Ranking variants of a minibinder for FliS

The target is the bacterial flagellar secretion chaperone FliS.

Target sequence: MSAAYMNQYFENQVNTASPEQLLIMLYNGAIRFVGEAEEAMANKKIAYRGERISKAIAILSELSATLDHEIGGEIAANLESLYDYMIRTLLAANVQDDASKLVEVREMLSGMRDTWLDAIDKVRSEQAAEASESVAKKFEAAPAGYRPLAVAL

Starting binder sequence: MTEEERFMRKFRRKQAEIIRLRREVDEADGADRERASIRLTRRTAAATEIYLAFVVYMQAKRAQ

Predicted complex (target, then binder):
Amino acid sequence: MSAAYMNQYFENQVNTASPEQLLIMLYNGAIRFVGEAEEAMANKKIAYRGERISKAIAILSELSATLDHEIGGEIAANLESLYDYMIRTLLAANVQDDASKLVEVREMLSGMRDTWLDAIDKVRSEQAAEASESVAKKFEAAPAGYRPLAVAL
Amino acid sequence: MTEEERFMRKFRRKQAEIIRLRREVDEADGADRERASIRLTRRTAAATEIYLAFVVYMQAKRAQ
């Protein structure tokens, strides 16, 4: 079950990473698993592809399941929709042997991770100029079916 | 009440929950401490994600 994998991952991070670092590490992990699935698909390693996709889905499922809808409201609902879309797209990629769907999800994850990194920098600087224009521009250039995180929120 | 003030009020309630959970970790031993530590890490990560998402949302809103 994905919970067992994620529990071990969280347990290992409890004394070594800030909450922000943990979020970024989860994104980096998902990005890595999707990239490995892309490689497995290109090399026709179907079982390994499925296993890598399953690991990416486990991370996305945990991120979706832990969203706090009470405090997040519509923001949490929009993030949930993004995670659900990525999960469905990864499943479709595996069933249809469609590498472009893997690329789409990896690019979405990379964009979201970069958005989180920018937000973390902004919070830490307190006085920083608004960084939302660079984030919005980046997401506006995204492929079809890809929504900027700032717009989705 | 502004949208930011409304969000921060809810977020502070979540922070109070995290503080209580941190105390539970400090007071627990063995398997109980391990389980509480996992809950603490999960709750803290969830609160952090939503807080960062709110920061992104407010940045985008101000740019409009």
């Amino acid at each position: 079950m994905s919970a067992a994998y994620m529990n071990q991952y969280f347990e290992n991070q409890v004394n070594t990473a800030s909450p922000e670092q943990l979020l970024i590490m989860l994104y980096n992990g998902a990005i890595r698993f999707v990239g490995e699935a892309e490689e497995a698909m290109a090399n026709k390693k179907i079982a390994y592809r499925g296993e890598r996709i399953s690991k990416a889905i486990a991370i996305l499922s945990e991120l979706s399941a832990t969203l706090d809808h009470e405090i997040g409201g519509e923001i949490a609902a929009n993030l949930e929709s993004l995670y659900d879309y990525m999960i469905r797209t990864l499943l479709a990629a595996n069933v249809q042997d469609d590498a472009s769907k893997l690329v789409e999800v990896r690019e979405m994850l990379s964009g979201m991770r970069d958005t989180w990194l920018d937000a973390i920098d902004k919070v830490r600087s307190e006085q920083a100029a608004e960084a939302s224009e660079s984030v919005a521009k980046k997401f506006e250039a995204a492929p079809a079916g890809y929504r900027p995180l700032a717009v989705a929120l | 009440m502004t949208e930011e003030e409304r969000f921060m009020r809810k977020f502070r309630r979540k922070q109070a929950e995290i503080i209580r959970l941190r105390r539970e970790v400090d007071e627990a031993d063995g398997a109980d401490r391990e389980r509480a530590s996992i809950r603490l890490t999960r709750r803290t990560a969830a609160a952090t994600e939503i807080y960062l998402a709110f920061v992104v949302y407010m940045q985008a809103k101000r740019a409009q």

All structures and binding outcomes here are computed predictions, with no experiment behind them.

1. With Ile38→Val + Glu49→Met, the binder's predicted hold on the target loosens sharply. In the starting design, Ile38 rests against target Asn7, while Glu49 lies against target Leu23, Tyr83 and Trp116 and hydrogen-bonds to that tyrosine. The variant cannot be placed reliably on FliS, so there are no new contacts to read, and neither substitution can be singled out. Both are dropped.

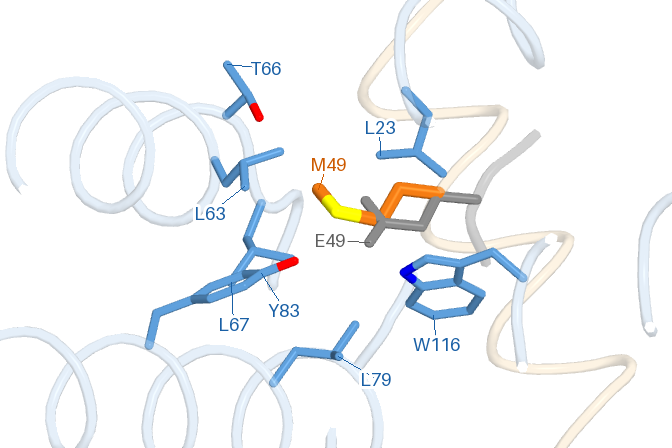
Glu49→Met near target Leu23, Tyr83 and Trp116, with the old side chain in gray, the new one in orange and target residues in blue. These views use one predicted model apiece and draw its polar contacts as dashes; some don't hold up in repeat predictions, and the text doesn't count them.

2. Glu49→Thr + Val55→Tyr: a better predicted binder. The shorter Thr49 loses the bond to target Tyr83 and only grazes Leu23, Leu67 and Trp116. Where Val55 meets just target Val123, Tyr55 also reaches Ala119, Lys122 and Glu126, hydrogen-bonding to the last. The binder shifts, and its Val56 and Gln59 give up some contacts. The ring's wider reach may help, as may removing a charge from hydrophobic surroundings. Both substitutions are carried forward.

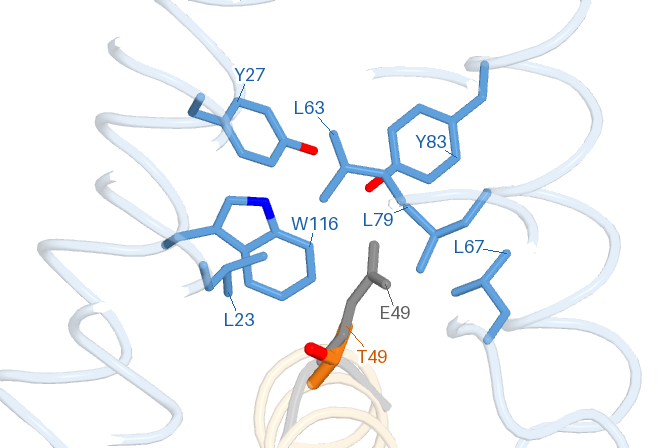
Glu49→Thr among target Leu23, Leu67, Tyr83 and Trp116.

3. The binder bearing Thr44→Tyr is predicted to engage the target far less tightly than the best design so far does. Thr44 sits against target Pro19, and with tyrosine there, no trustworthy bound arrangement emerges. The ring may simply be too large for the space. Threonine stays.

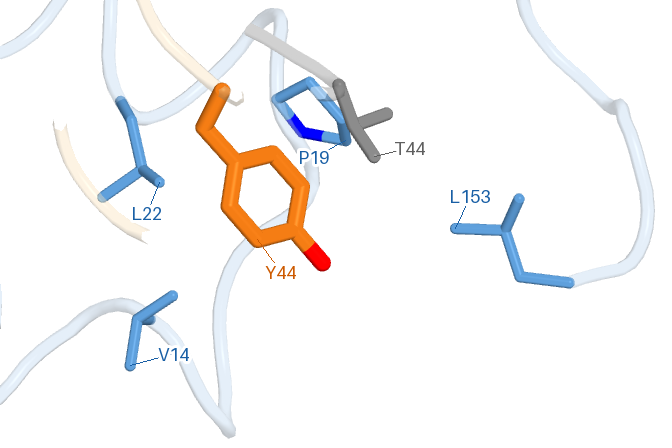
Thr44→Tyr beside target Val14, Pro19 and Leu22.

4. Swapping in Thr48→Val is expected to leave a weaker binder. Valine keeps threonine's contacts with target Pro19 and Glu20 and adds Leu153. The two side chains have nearly the same shape, which suggests that a hydroxyl suits this spot beside a charged glutamate better than a methyl does. The substitution is set aside.

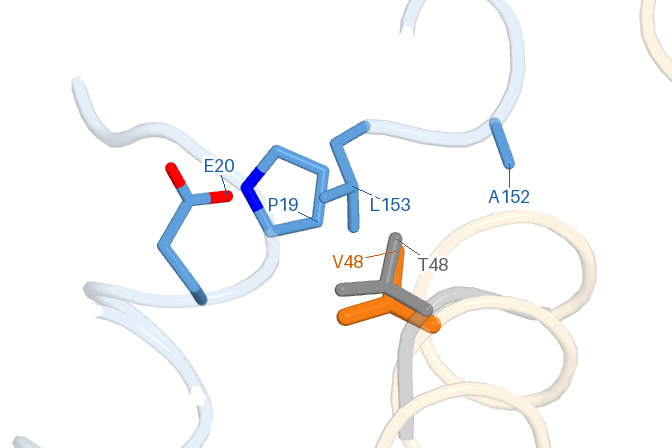
Thr48→Val with target Pro19, Glu20 and Leu153.

5. With Lys10→Tyr + Lys14→Asn, the modelled grip on FliS becomes much looser. Both lysines are on the binder's first helix, where Lys10 leans on target Ile71 and Lys14 forms salt bridges with target Asp68 and Glu70. Losing positive charge beside this acidic patch is a plausible cause, but the new complex is too uncertain to interpret. The lysines remain.

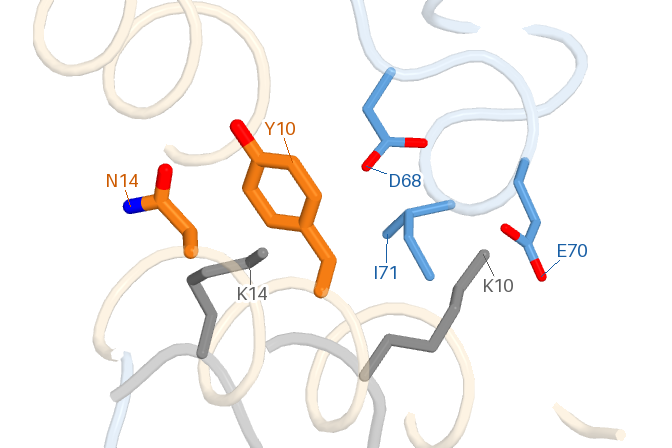
Lys10→Tyr + Lys14→Asn near target Asp68, Glu70 and Ile71.

6. Ala36→Leu: a better binder, by prediction. Neither residue makes lasting contact with FliS from this position on the binder's second helix, so the contacts do not explain the gain. Leu36 joins the best design so far.

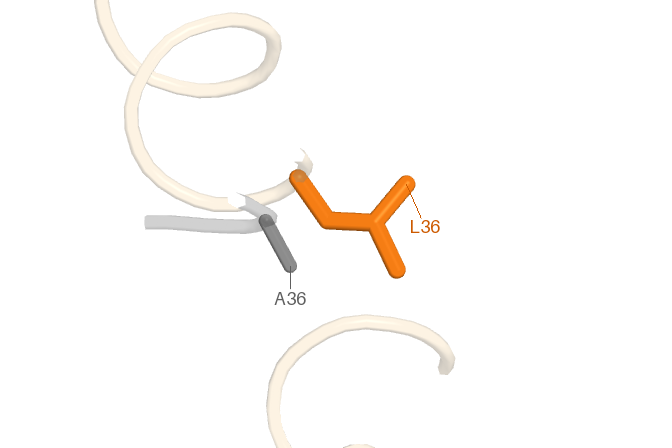
Ala36→Leu, with no target residue close enough to be drawn.

7. The binder bearing Phe11→Met engages FliS less tightly in the model than the best design so far does. Phe11 only brushes target Ile71, whereas Met11 settles against it. The binder's Phe7 also meets that isoleucine, and its Lys10 hydrogen-bonds to the isoleucine's backbone. These added contacts leave the decline unexplained, and Phe11 is retained.

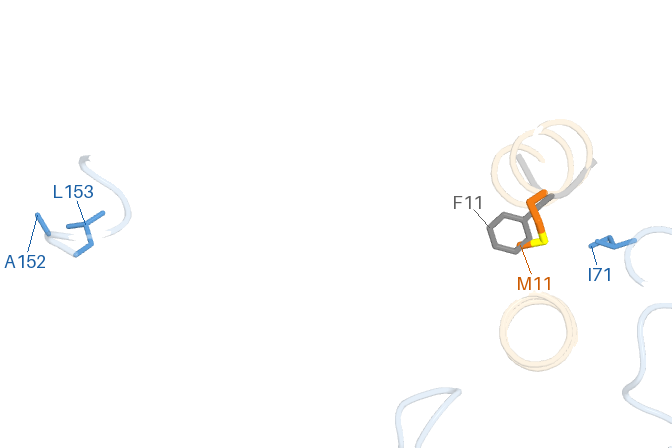
Phe11→Met with target Ile71, Ala152 and Leu153.

8. Swapping in Ala46→Gly yields a stronger predicted binder. Ala46 presses on target Thr66, while Gly46 just skims Thr66 and Asp68, and the binder's Arg42 now reaches that threonine. Glycine usually destabilizes a helix, but removing the methyl may let the neighboring surfaces fit together better. Gly46 is kept.

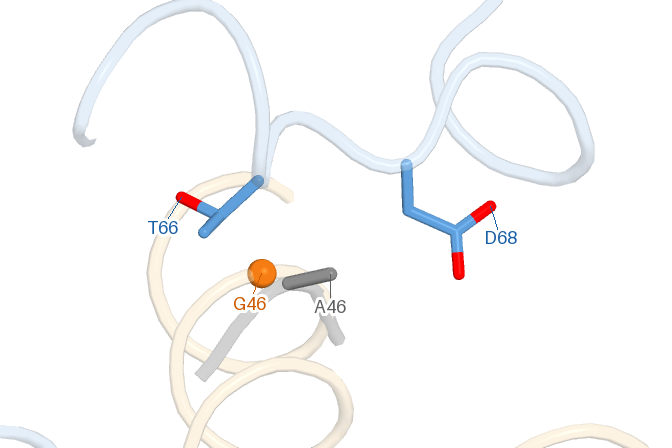
Ala46→Gly next to target Thr66 and Asp68.

9. With Lys14→Asn alone, the computed hold on the target loosens. Asn14 still touches target Ile71, but the salt bridges to Asp68 and Glu70 disappear and the binder shifts. A short, neutral amide apparently cannot stand in for a long, positive side chain here, which may also account for part of the loss in design 5. Lys14 stays.

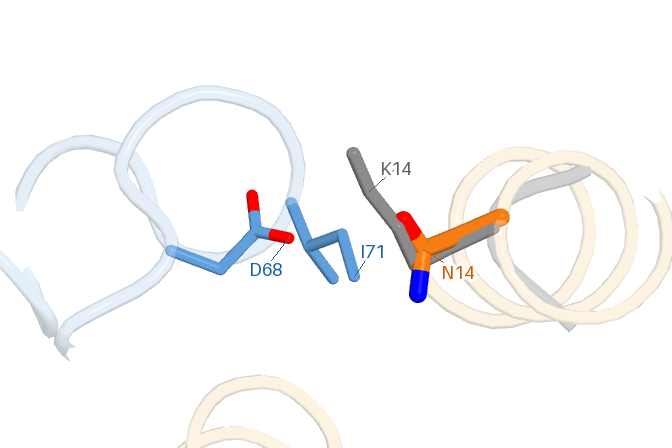
Lys14→Asn near target Asp68 and Ile71, with the old binder laid onto the new pose.

10. Thr48→Leu: a far worse predicted binder. Leucine meets target Pro19 and Glu20 as threonine does, but the binder's neighboring Thr49 loses its contact with target Trp116. Read alongside design 4, this suggests that a purely hydrophobic side chain is unwelcome at position 48 and that extra bulk adds to the cost. The leucine is dropped.

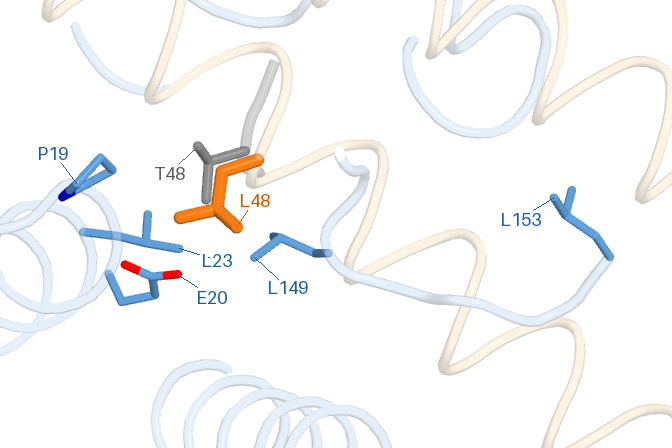
Thr48→Leu beside target Pro19, Glu20 and Leu23.

11. The binder bearing Phe54→Met + Tyr57→Gly is predicted to hold FliS less tightly than the best design so far does. Both original rings lie against target Ile75. Met54 preserves its contact and Gly57 does not, while the binder's Phe7 gains one with target Ile71. Reduced cover over Ile75 or a more flexible helix could be responsible, though the two substitutions cannot be separated. Both rings stay.

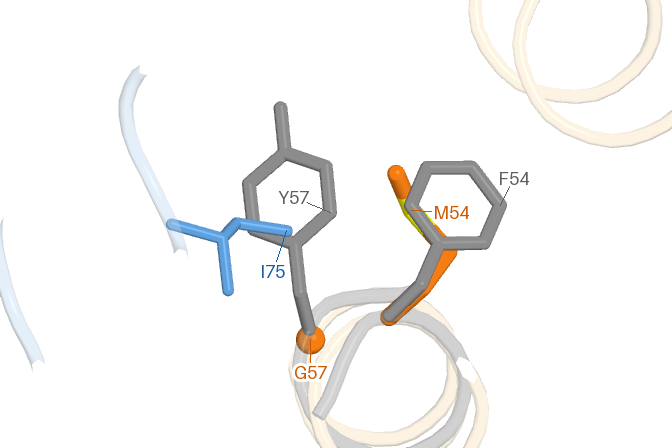
Phe54→Met + Tyr57→Gly around target Ile75.

12. Swapping in Phe7→Asp is expected to leave a much weaker binder. Phe7 makes only glancing contact with target Ile71, and Asp7 has no steady partner on FliS, although the binder's Gln15 gains a hydrogen bond to the backbone of target Ala152. Such small changes hardly explain so large a drop; perhaps the ring supports the binder's own fold. Phe7 is retained.

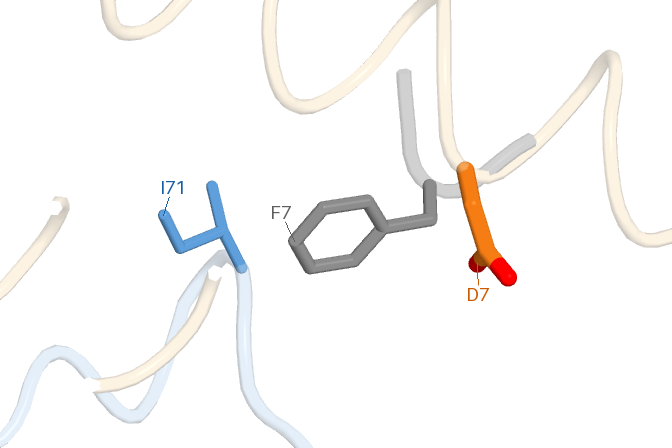
Phe7→Asp near target Ile71.

13. With Phe11→Leu + Ile50→Met, the predicted hold slackens. In the best design so far, Phe11 rests on target Ile71 and Leu153, whereas Leu11 only grazes the isoleucine. Met50 keeps the partners of Ile50, target Asp68, Ile71, Gly72 and Ala76. The binder's Phe7 and Lys10 gain contacts with target Ile71, as in design 7. Losing the ring may hurt in both designs, but Met50 could contribute here. Neither substitution is kept.

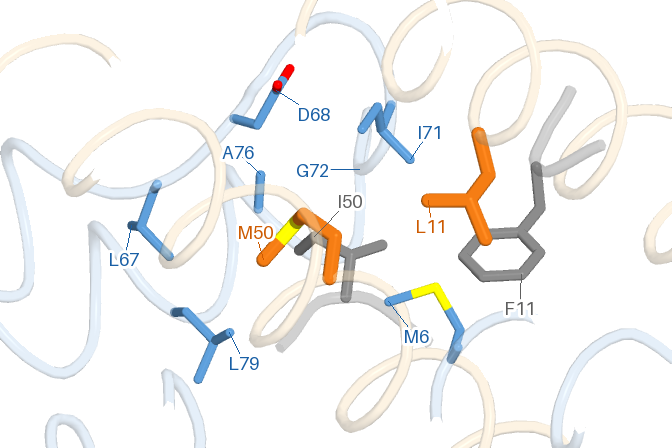
Phe11→Leu + Ile50→Met with target Asp68, Ile71, Gly72 and Ala76.

14. Thr48→Val + Ile50→Leu: a much worse binder in the calculation. Both positions keep their partners, with Val48 adding target Leu23 and Leu153, and Leu50 adding target Leu67. Between them, however, Thr49 comes away from target Trp116. Val48 alone costs less in design 4, so leucine's different branching may add to the damage, although that comparison involves an earlier binder. Both are dropped.

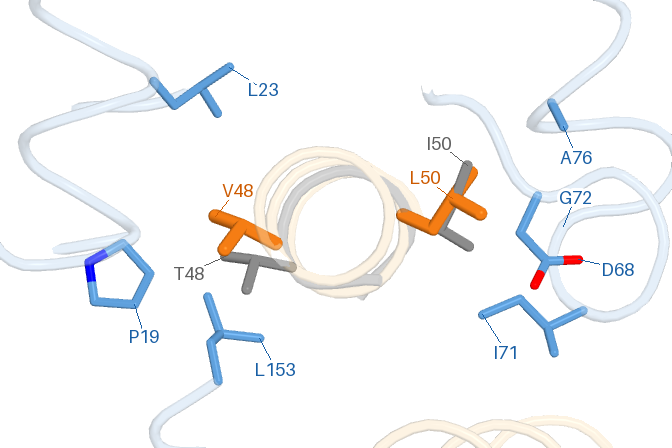
Thr48→Val + Ile50→Leu with target Pro19, Leu23, Ile71 and Ala76.

15. The binder bearing Thr44→Ser + Ala45→Leu is predicted to engage the target more tightly than the best design so far does. Ser44 maintains the contact with target Pro19. Ala45 scarcely reaches target Leu22, whereas Leu45 nestles among target Phe10, Leu22, Leu23 and Thr66. Filling this largely hydrophobic pocket is a likely benefit, though neither substitution is tested alone. The pair is carried forward.

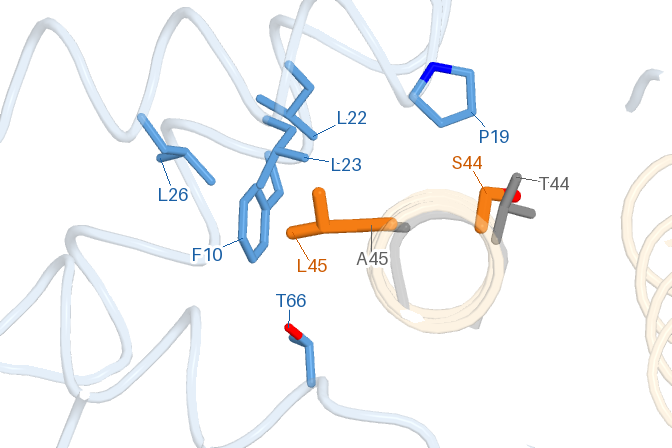
Thr44→Ser + Ala45→Leu among target Phe10, Pro19, Leu22, Leu23 and Thr66.

16. Swapping in Ile50→Trp weakens predicted binding. Tryptophan keeps target Ile71 and Gly72 but loses Asp68 and Ala76. On the binder's first helix, Lys10 parts from target Ile71 and Lys14 loses its salt bridge to target Glu70. The large ring seems to fit poorly and disturb its neighbors, so Ile50 stays.

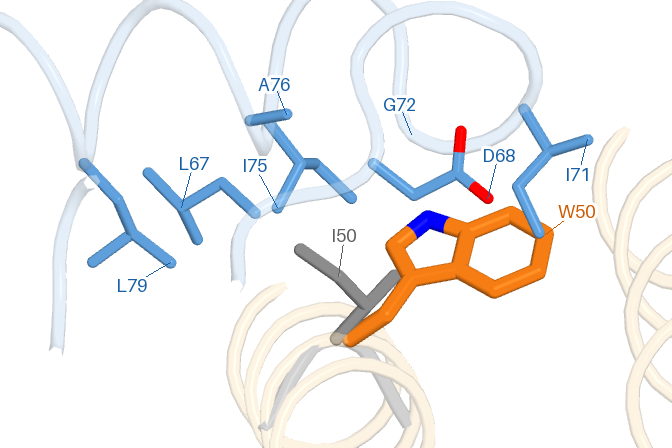
Ile50→Trp near target Asp68, Ile71, Gly72 and Ala76.

17. With Tyr55→Phe, the modelled hold on the target is essentially unchanged. Phenylalanine still lies along target Ala119, Lys122, Val123 and Glu126, lacking only the hydrogen bond to the glutamate. The ring therefore appears to matter more than its hydroxyl. With nothing gained, Tyr55 remains.

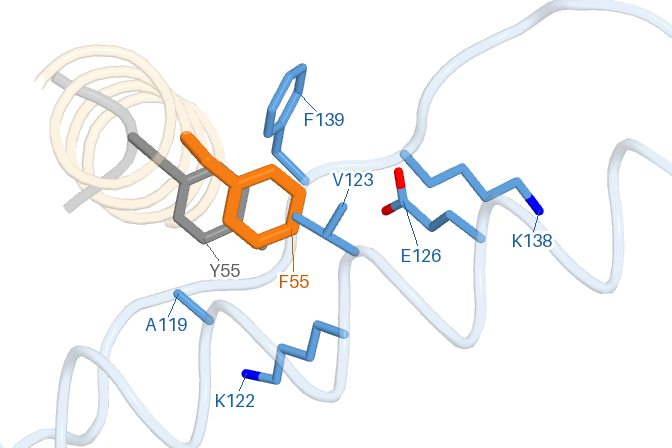
Tyr55→Phe alongside target Ala119, Lys122, Val123 and Glu126.

18. Ser37→Met: no real change in predicted binding. Both side chains touch target Val14, and the longer methionine finds no additional partner, which may be why it brings no advantage. Ser37 stays.

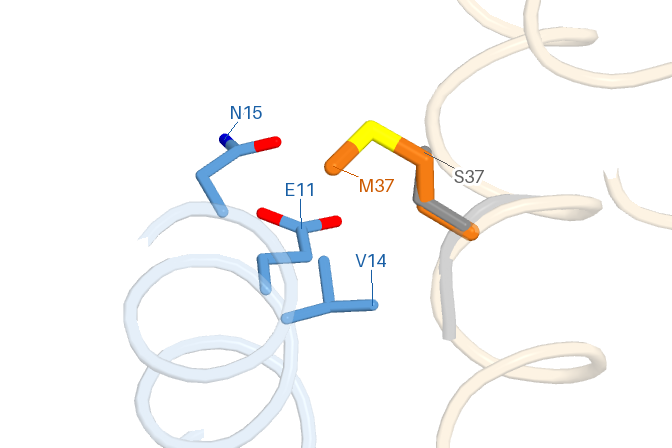
Ser37→Met near target Glu11, Val14 and Asn15.

19. The binder bearing Ser37→Gly is expected to engage FliS about as tightly as the best design so far does. Glycine gives up most of the contact with target Val14. Since neither lengthening nor removing the side chain makes much difference, that contact probably contributes little. Serine is retained.

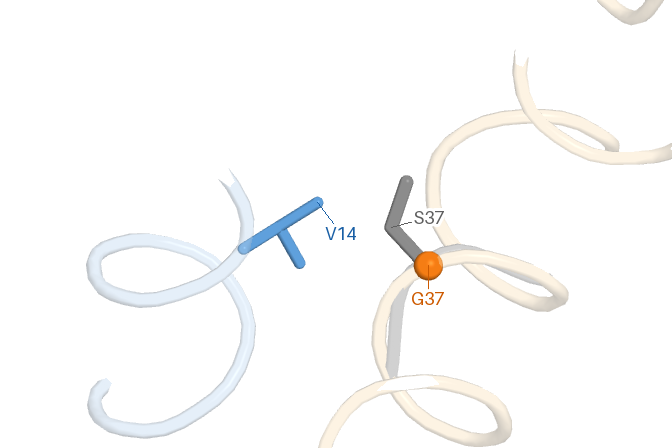
Ser37→Gly beside target Val14.

Design 15 is the best overall. It carries Ala36→Leu + Thr44→Ser + Ala45→Leu + Ala46→Gly + Glu49→Thr + Val55→Tyr, and it is predicted to bind far better than the starting design, with a confidently modelled interface.

Final binder sequence: MTEEERFMRKFRRKQAEIIRLRREVDEADGADRERLSIRLTRRSLGATTIYLAFYVYMQAKRAQ

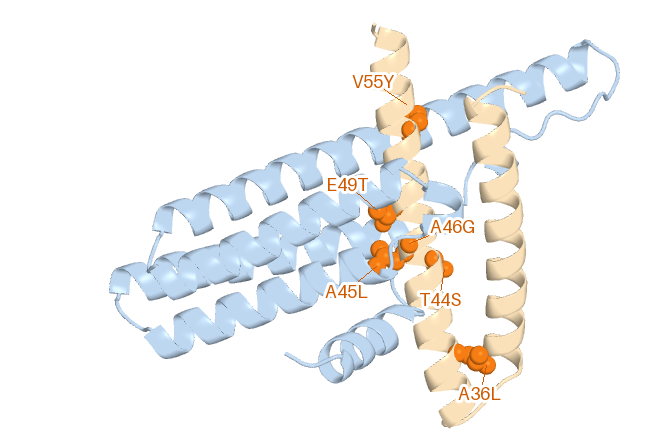
The whole final complex, with the target in pale blue, the binder in pale orange and the side chains that differ from the start as orange spheres.

What does FliS want from a binder? The predictions favor a second helix with side chains sized to the surface beneath them. Leu45 fills the pocket at target Phe10, Leu22 and Leu23, flanked by a small residue at 44 and glycine at 46. Ile50 fits against target Ile71, Gly72 and Ala76, while Thr49, Leu52 and Ala53 gather on target Trp116. The rings at 54 and 57 cover target Ile75, and either tyrosine or phenylalanine at 55 spans the patch around target Val123.

The favored polar residues are Thr48, beside target Pro19 and Glu20, and Lys14, paired with target Asp68 and Glu70. The predictions also prefer the binder's Phe7, Phe11 and Leu36, for reasons the contacts do not settle, while position 37 tolerates both replacements tried. They disfavor large rings at 44 or 50, valine or leucine at 48, aspartate at 7 and loss of the charge at 14. Extra contact alone is a poor guide, since several variants touch more of FliS and are still predicted to bind less well.